The binder covers a stretch of β-sheet and the adjoining loops and helices on the endoribonuclease YbeY from Bacillota, a surface that mixes acidic side chains with aromatic and aliphatic ones. All structures and effects on binding come from a prediction model and are plausible estimates, not measurements.

Target sequence: MCMSVYIEWLYGDQTSDLNPIIEKAIKSSLAYEGVHEPVELSVTIMSSDEIQEINLDQRGINKPTDVLSFPMVNILIGEQFNQALQHEPKNPETDEVYIGDIVISWDKVIEQSNLYGHSRERELSFLVVHSMLHLMGYDHETEEEETMMIQKQKEILKDMGMER

Starting nanobody: QVQLQESGGGLVQPGGSLRLSCAASGFTLGNRNMRWYRQAPGEEREFVAFILRSIGYTNYADSVKGRFTISRDNGKNTLYLQMNSLKPEDTAVYFCVAMLSDGSESWGQGTQVTVSS

Folding the sequences together gives this model.
Amino acid sequence: MCMSVYIEWLYGDQTSDLNPIIEKAIKSSLAYEGVHEPVELSVTIMSSDEIQEINLDQRGINKPTDVLSFPMVNILIGEQFNQALQHEPKNPETDEVYIGDIVISWDKVIEQSNLYGHSRERELSFLVVHSMLHLMGYDHETEEEETMMIQKQKEILKDMGMER
Amino acid sequence: QVQLQESGGGLVQPGGSLRLSCAASGFTLGNRNMRWYRQAPGEEREFVAFILRSIGYTNYADSVKGRFTISRDNGKNTLYLQMNSLKPEDTAVYFCVAMLSDGSESWGQGTQVTVSS
Repeated sequence: MCMSVYIEWLYGDQTSDLNPIIEKAIKSSLAYEGVHEPVELSVTIMSSDEIQEINLDQRGINKPTDVLSFPMVNILIGEQFNQALQHEPKNPETDEVYIGDIVISWDKVIEQSNLYGHSRERELSFLVVHSMLHLMGYDHETEEEETMMIQKQKEILKDMGMER
Repeated sequence: QVQLQESGGGLVQPGGSLRLSCAASGFTLGNRNMRWYRQAPGEEREFVAFILRSIGYTNYADSVKGRFTISRDNGKNTLYLQMNSLKPEDTAVYFCVAMLSDGSESWGQGTQVTVSS
């Protein structure tokens, strides 16, 4: 299994090495969805002010958020993510499909971990898993979609040993 | 393998402008988040600018915000740093940096910028 994750900390606490947690969340999400094609993606951790700038520029919403996902795989109507990967361009150097970017507010990780009584590792893992499902084409615009995403998130976190 | 080569440095008067280039080989620059760093004599390397791969979001050190602009030309596999309103405090060796997939960094050899009257 070939996977390249480019993790960039523009802001946040660098004294604890949290990159393995991010990588584990990504690997677990891919494994849960049965993705075996080589993929690449980035995860960028930033402040709430920085993610607010992106949210305004990209979505027209001038508010901070905990995470934004930028899917790059073109999933056709009626197509599953694994099928879509087959027709995407590959990195000629690595054969990886670029699946998108995840940006995370570190301030929100801290705020939400404190609010919910979770570790920072658990909260970070949740946001990464949530974003990975978005990169793989899931959404929560309907109640049915939302229920399905919540169930997948719980199962992936359980596979990681990060249940509630 | 992965190589980065900076150019475009030189001597410039305060208030002047320079455009630095960073030519990449051995990888596709547009497939990476990219950074500029600088190092003044006797100082530690300091962050200057960042560009996010997918949407082109840019972030800058406070000391250069509003004066410097990071950009890229994927057709030329080249990263740029446009430096305007230069100050003596901007005197440094400037480096472009790429993060590799194993978490290590690839650095160019640097280009000297000197701002002096």

Residues are numbered sequentially along each chain, not by an antibody scheme. Each mutant is built from and compared with the incumbent, the best design so far.

## Mutant 1: F27H + S101L

F27H + S101L gives a poorer predicted binder. In the starting design, Phe27 of CDR1 only grazes target Glu93, while Ser101 of CDR3 rests against target Ser4 and Tyr6. The mutant has no reliable pose, and neither edit can be singled out.

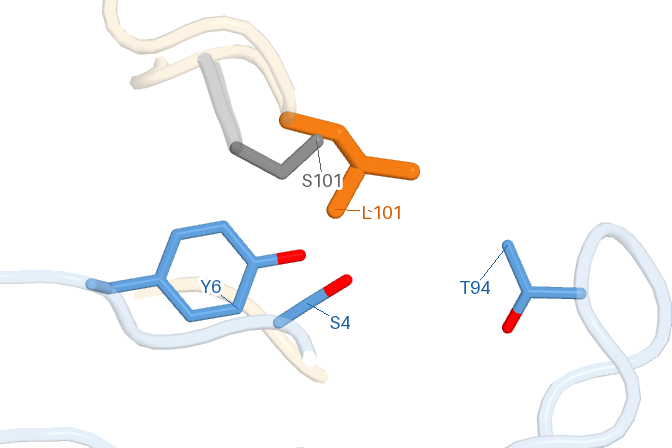
S101L near target Ser4 and Tyr6, with the old side chain gray, the new one orange and target residues blue. These views use one predicted model apiece and draw its polar contacts as dashes; only those that persist from model to model count as bonds in the text.

## Mutant 2: N31R + M99V + D102G

N31R + M99V + D102G is predicted to bind far more tightly and becomes the incumbent. Where Asn31 hardly reached the target, Arg31 forms a salt bridge with its Glu40, packs against Asn91 and hydrogen-bonds to the Glu96 backbone. Val99 keeps methionine's contact with target Glu8 and adds Tyr6.

Asp102 had no stable partner, whereas the Gly102 backbone hydrogen-bonds to target Asn19 and the Val5 backbone. Binder Ser101 also bonds to that backbone. Glycine may let CDR3 approach the strand, but the edits share the credit.

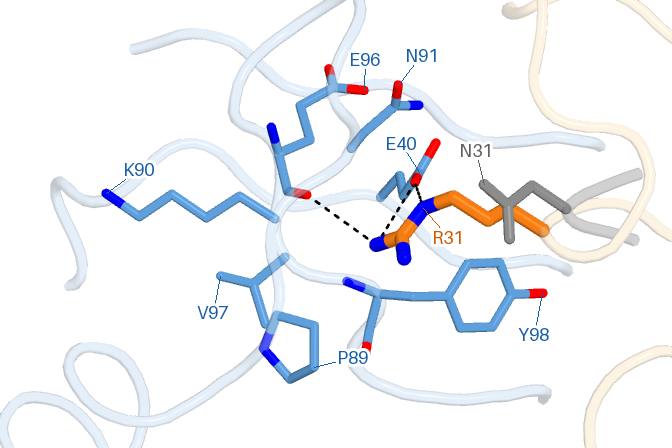
N31R with target Glu40, Asn91 and Glu96.

## Mutant 3: Y57N + G102A

Y57N + G102A yields a much poorer predicted binder, with no dependable pose. In the incumbent, Tyr57 of CDR2 covers target Met46 and Ile54 and hydrogen-bonds to Glu53. Asparagine probably covers too little, and alanine may disturb the backbone bonds of Gly102.

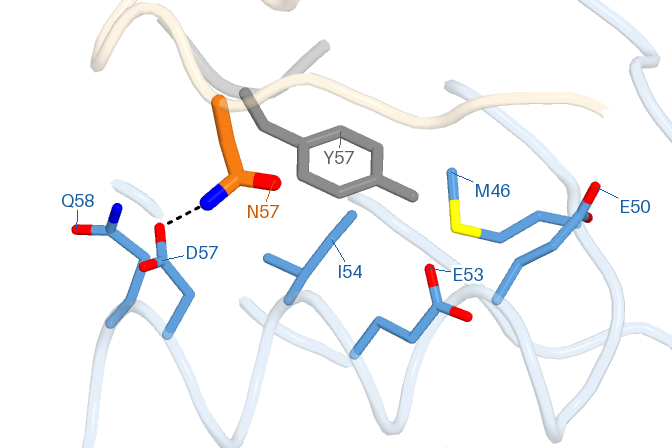
Y57N with target Met46, Glu53 and Ile54.

## Mutant 4: V99I + S101P

With V99I + S101P, predicted binding weakens. Ile99 touches target Tyr6 and Glu8 just as valine does. Pro101 adds packing on Tyr6 but loses the hydrogen bond to the target's Val5 backbone, a plausible cost of a residue with neither hydroxyl nor backbone NH.

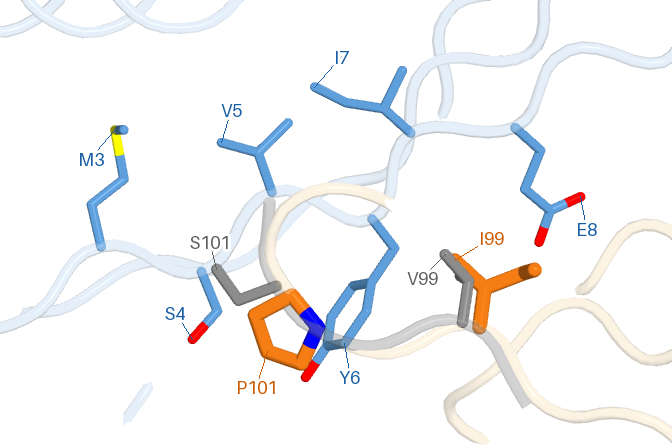
V99I + S101P beside target Ser4, Val5, Tyr6 and Glu8.

## Mutant 5: F50M + V99A + S101Y

F50M + V99A + S101Y is predicted to bind far more weakly. The edits remove the Phe50 ring from target Leu10 and Thr44, shorten the side chain over Tyr6 and Glu8, and add bulk beside Ser4. No reliable pose remains to separate their effects.

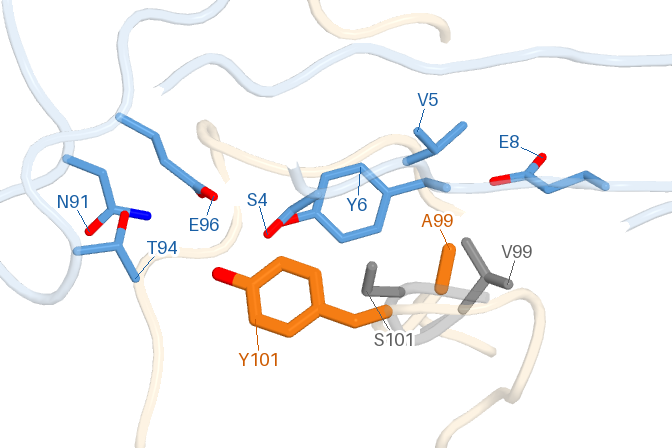
V99A + S101Y near target Ser4, Tyr6 and Glu8.

## Mutant 6: S54P + I55T

S54P + I55T makes a better predicted binder, and both edits are kept. Pro54 gives up serine's hydrogen bonds to target Asp101 and its contact with Met72, packing instead on Phe70 and Asp101. Thr55 retains isoleucine's partners, target Gln58 and Phe70. Binder Arg31 shifts from target Asn91 and Glu96 to Tyr98. Proline may stiffen CDR2 in a suitable shape, though it is not tested alone.

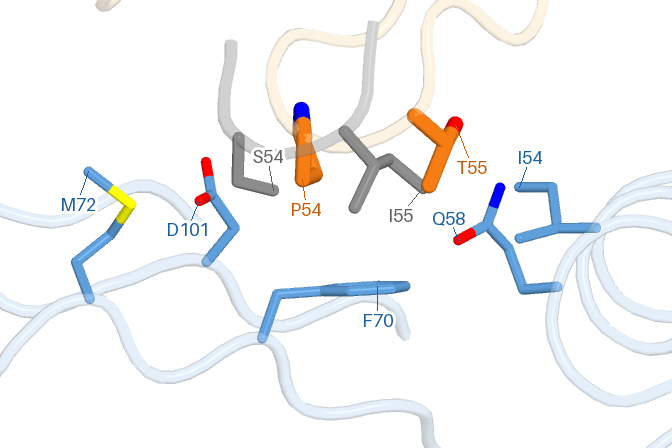
S54P + I55T with target Gln58, Phe70 and Asp101.

## Mutant 7: S101W

S101W alone is predicted to weaken binding sharply, and the pose becomes uncertain. Serine fits against target Ser4 and bonds to the Val5 backbone, so an indole is probably too bulky at this strand edge.

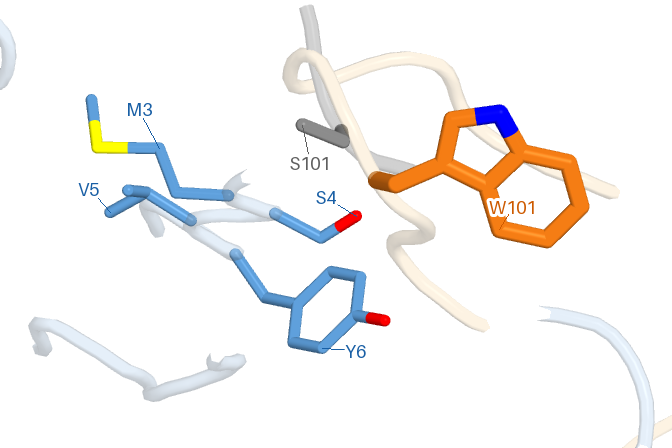
S101W laid onto the incumbent's pose, beside target Ser4 and Val5.

## Mutant 8: P54A + S101P

P54A + S101P is a poorer predicted binder. Ala54 keeps proline's contacts with target Phe70 and Asp101, while Pro101 again trades the Val5 hydrogen bond for packing on Tyr6. Elsewhere, binder Arg32 loses its bond to target Tyr6, and Tyr57 gains one to target Glu53. Both Pro101 mutants fall behind, which casts suspicion on that edit without isolating it.

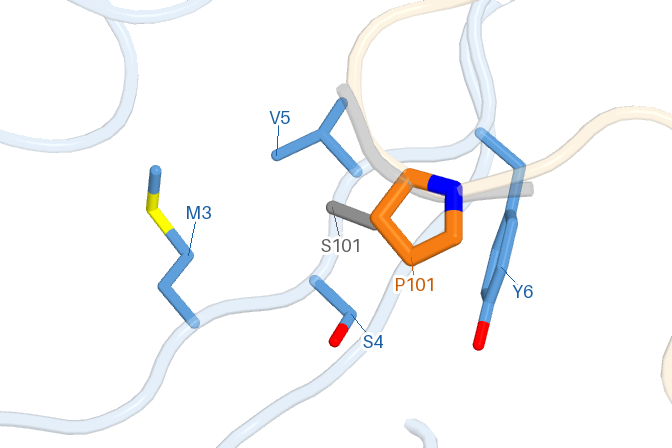
S101P beside target Ser4, Val5 and Tyr6.

## Mutant 9: Y57W

Y57W is predicted to bind more tightly and replaces the incumbent. Tyrosine packed against target Met46, Glu50, Glu53 and Ile54. Tryptophan hydrogen-bonds to Glu53, keeps the other three contacts and extends to Leu10. The larger ring appears to suit this partly hydrophobic patch, although binder Leu52 loses touch with Met46.

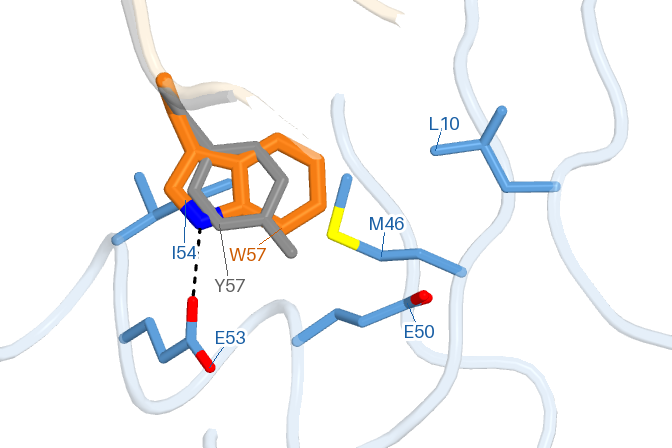
Y57W with target Leu10, Met46, Glu50, Glu53 and Ile54.

## Mutant 10: N33D + F50Y

Predicted binding falls steeply with N33D + F50Y, and no convincing pose emerges. Asn33 of CDR1 lies against target Glu8 and hydrogen-bonds to Thr44, so aspartate would bring like charges together. Tyrosine would add a polar hydroxyl to the ring that meets target Leu10. Either could contribute.

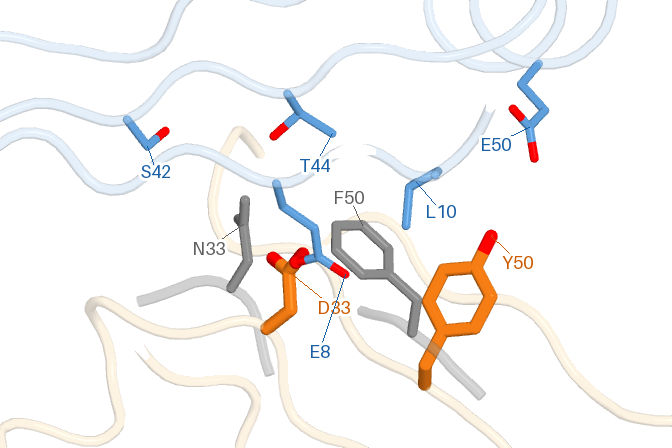
N33D + F50Y near target Glu8, Leu10 and Thr44.

## Mutant 11: N33D + N59Y + S101A

N33D + N59Y + S101A is a far poorer predicted binder, also without a settled pose. Besides placing an acid next to target Glu8 again, it replaces Asn59 and Ser101, which hydrogen-bond to target Glu50 and the Val5 backbone respectively. The loss cannot be assigned to one edit.

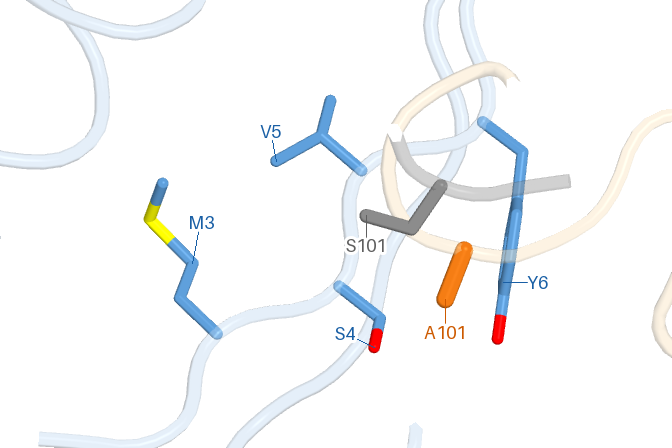
S101A laid onto the incumbent's pose, beside target Ser4 and Val5.

## Mutant 12: N33W

N33W is predicted to bind much more weakly, with no trustworthy pose. Tryptophan probably cannot fit where asparagine meets target Glu8 and Thr44. Together with the Asp33 mutants, this suggests that the position needs a compact, neutral side chain.

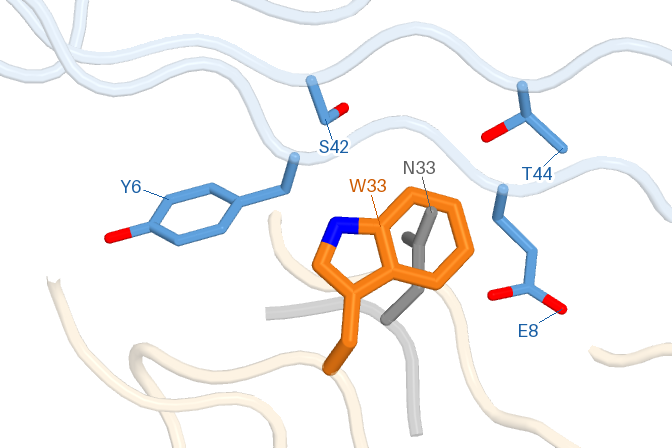
N33W near target Glu8 and Thr44.

## Mutant 13: T28A + S101D

T28A + S101D gives a better predicted binder and is carried forward. Position 28 makes no lasting target contact before or after. Binder Asp101 preserves serine's packing on target Ser4 and its bond to the Val5 backbone, and Gly102 regains its bonds to Val5 and Asn19. These may outweigh the repulsion expected between the new acid and nearby target Glu23, but neither edit is tested alone.

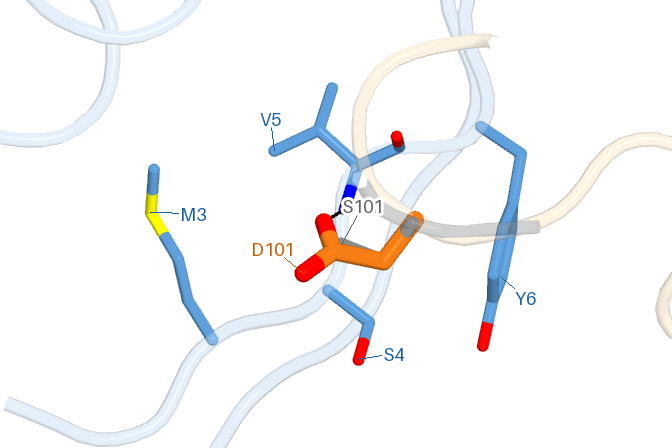
S101D beside target Ser4 and Val5.

## Mutant 14: L52S

L52S makes a much poorer predicted binder that docks in a different pose. Leu52 of CDR2 packs on target Thr44 and Val103, whereas serine merely brushes Tyr98. The leucine likely serves as a hydrophobic anchor on the sheet.

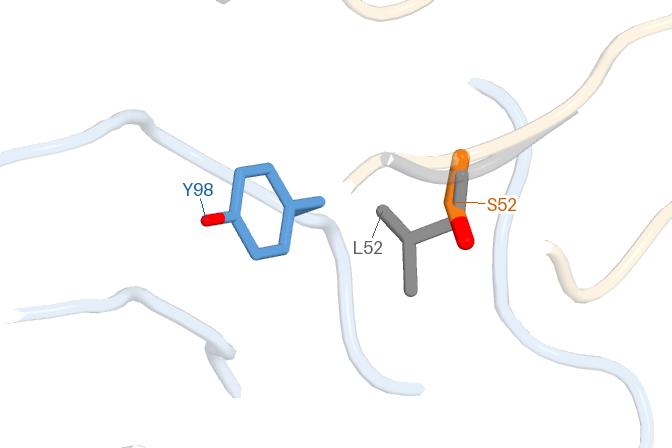
L52S near target Tyr98, with the old binder laid onto the new pose.

## Mutant 15: W57N

W57N is predicted to bind far more weakly and has no reliable pose. Asparagine can donate a hydrogen bond, but it is unlikely to span target Leu10, Met46, Glu50 and Ile54 as tryptophan does. This single edit supports the value of a large ring here.

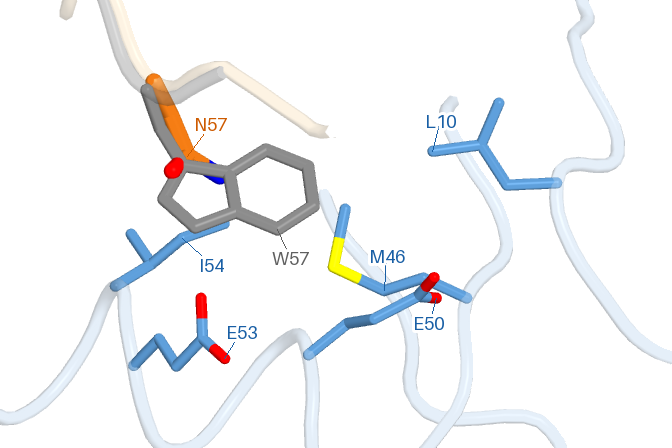
W57N laid onto the incumbent's pose, with target Leu10, Met46, Glu53 and Ile54.

## Mutant 16: G103P

G103P causes a large drop in predicted binding. Gly103 only skims target Val5, Ile7 and Asn19, and proline makes no stable contact. Neighbouring Gly102 loses both backbone bonds, suggesting that proline forces CDR3 out of the shape they require.

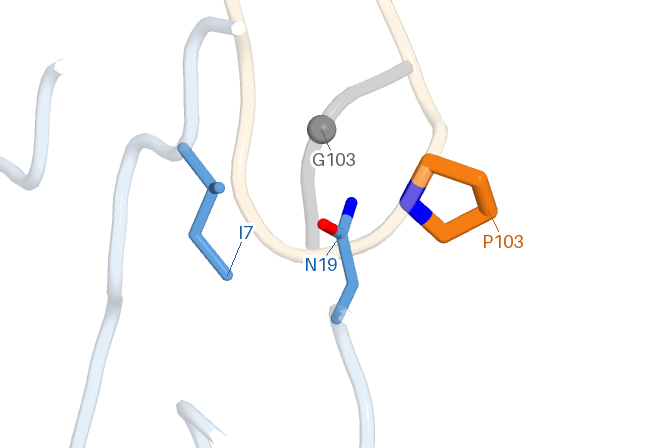
G103P near target Ile7 and Asn19.

## What the target wants

The best design is mutant 13, which carries T28A + N31R + S54P + I55T + Y57W + M99V + S101D + D102G. It has a confidently modelled interface and is predicted to bind far more tightly than the start.

Final sequence: QVQLQESGGGLVQPGGSLRLSCAASGFALGRRNMRWYRQAPGEEREFVAFILRPTGWTNYADSVKGRFTISRDNGKNTLYLQMNSLKPEDTAVYFCVAVLDGGSESWGQGTQVTVSS

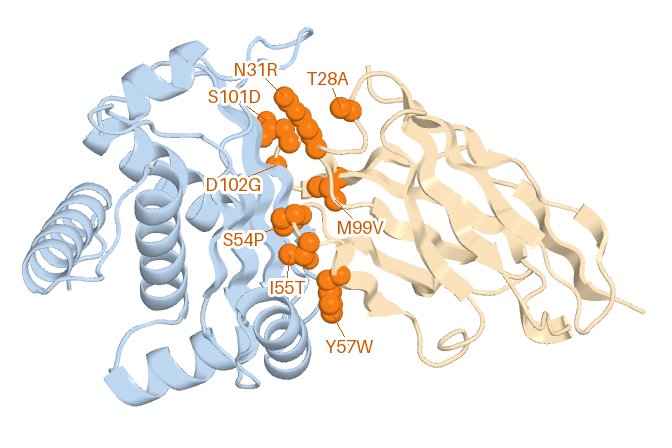
The final complex, with the target pale blue, the binder pale orange and side chains that differ from the start as orange spheres.

The predictions favor arginines facing the target's acids: binder Arg31, Arg35 and Arg53 pair with target Glu40, Glu8 and Asp101 respectively, while Arg32 engages Tyr6. They favor a large aromatic at binder position 57, over target Leu10, Met46 and Ile54, and leucine at 52, against Thr44 and Val103. Binder Phe50, Pro54, Thr55 and Val99 complete the packing, and Asn33 and Asn59 supply hydrogen bonds.

In CDR3, the favored arrangement is a small polar residue at 101 followed by two glycines, allowing hydrogen bonds to target Val5 and Asn19. The predictions argue against tryptophan at binder position 33 or 101, small polar replacements at 52 or 57, and proline at 103. Aspartate at 33 and proline at 101 also look unfavorable, although each appears only alongside other edits.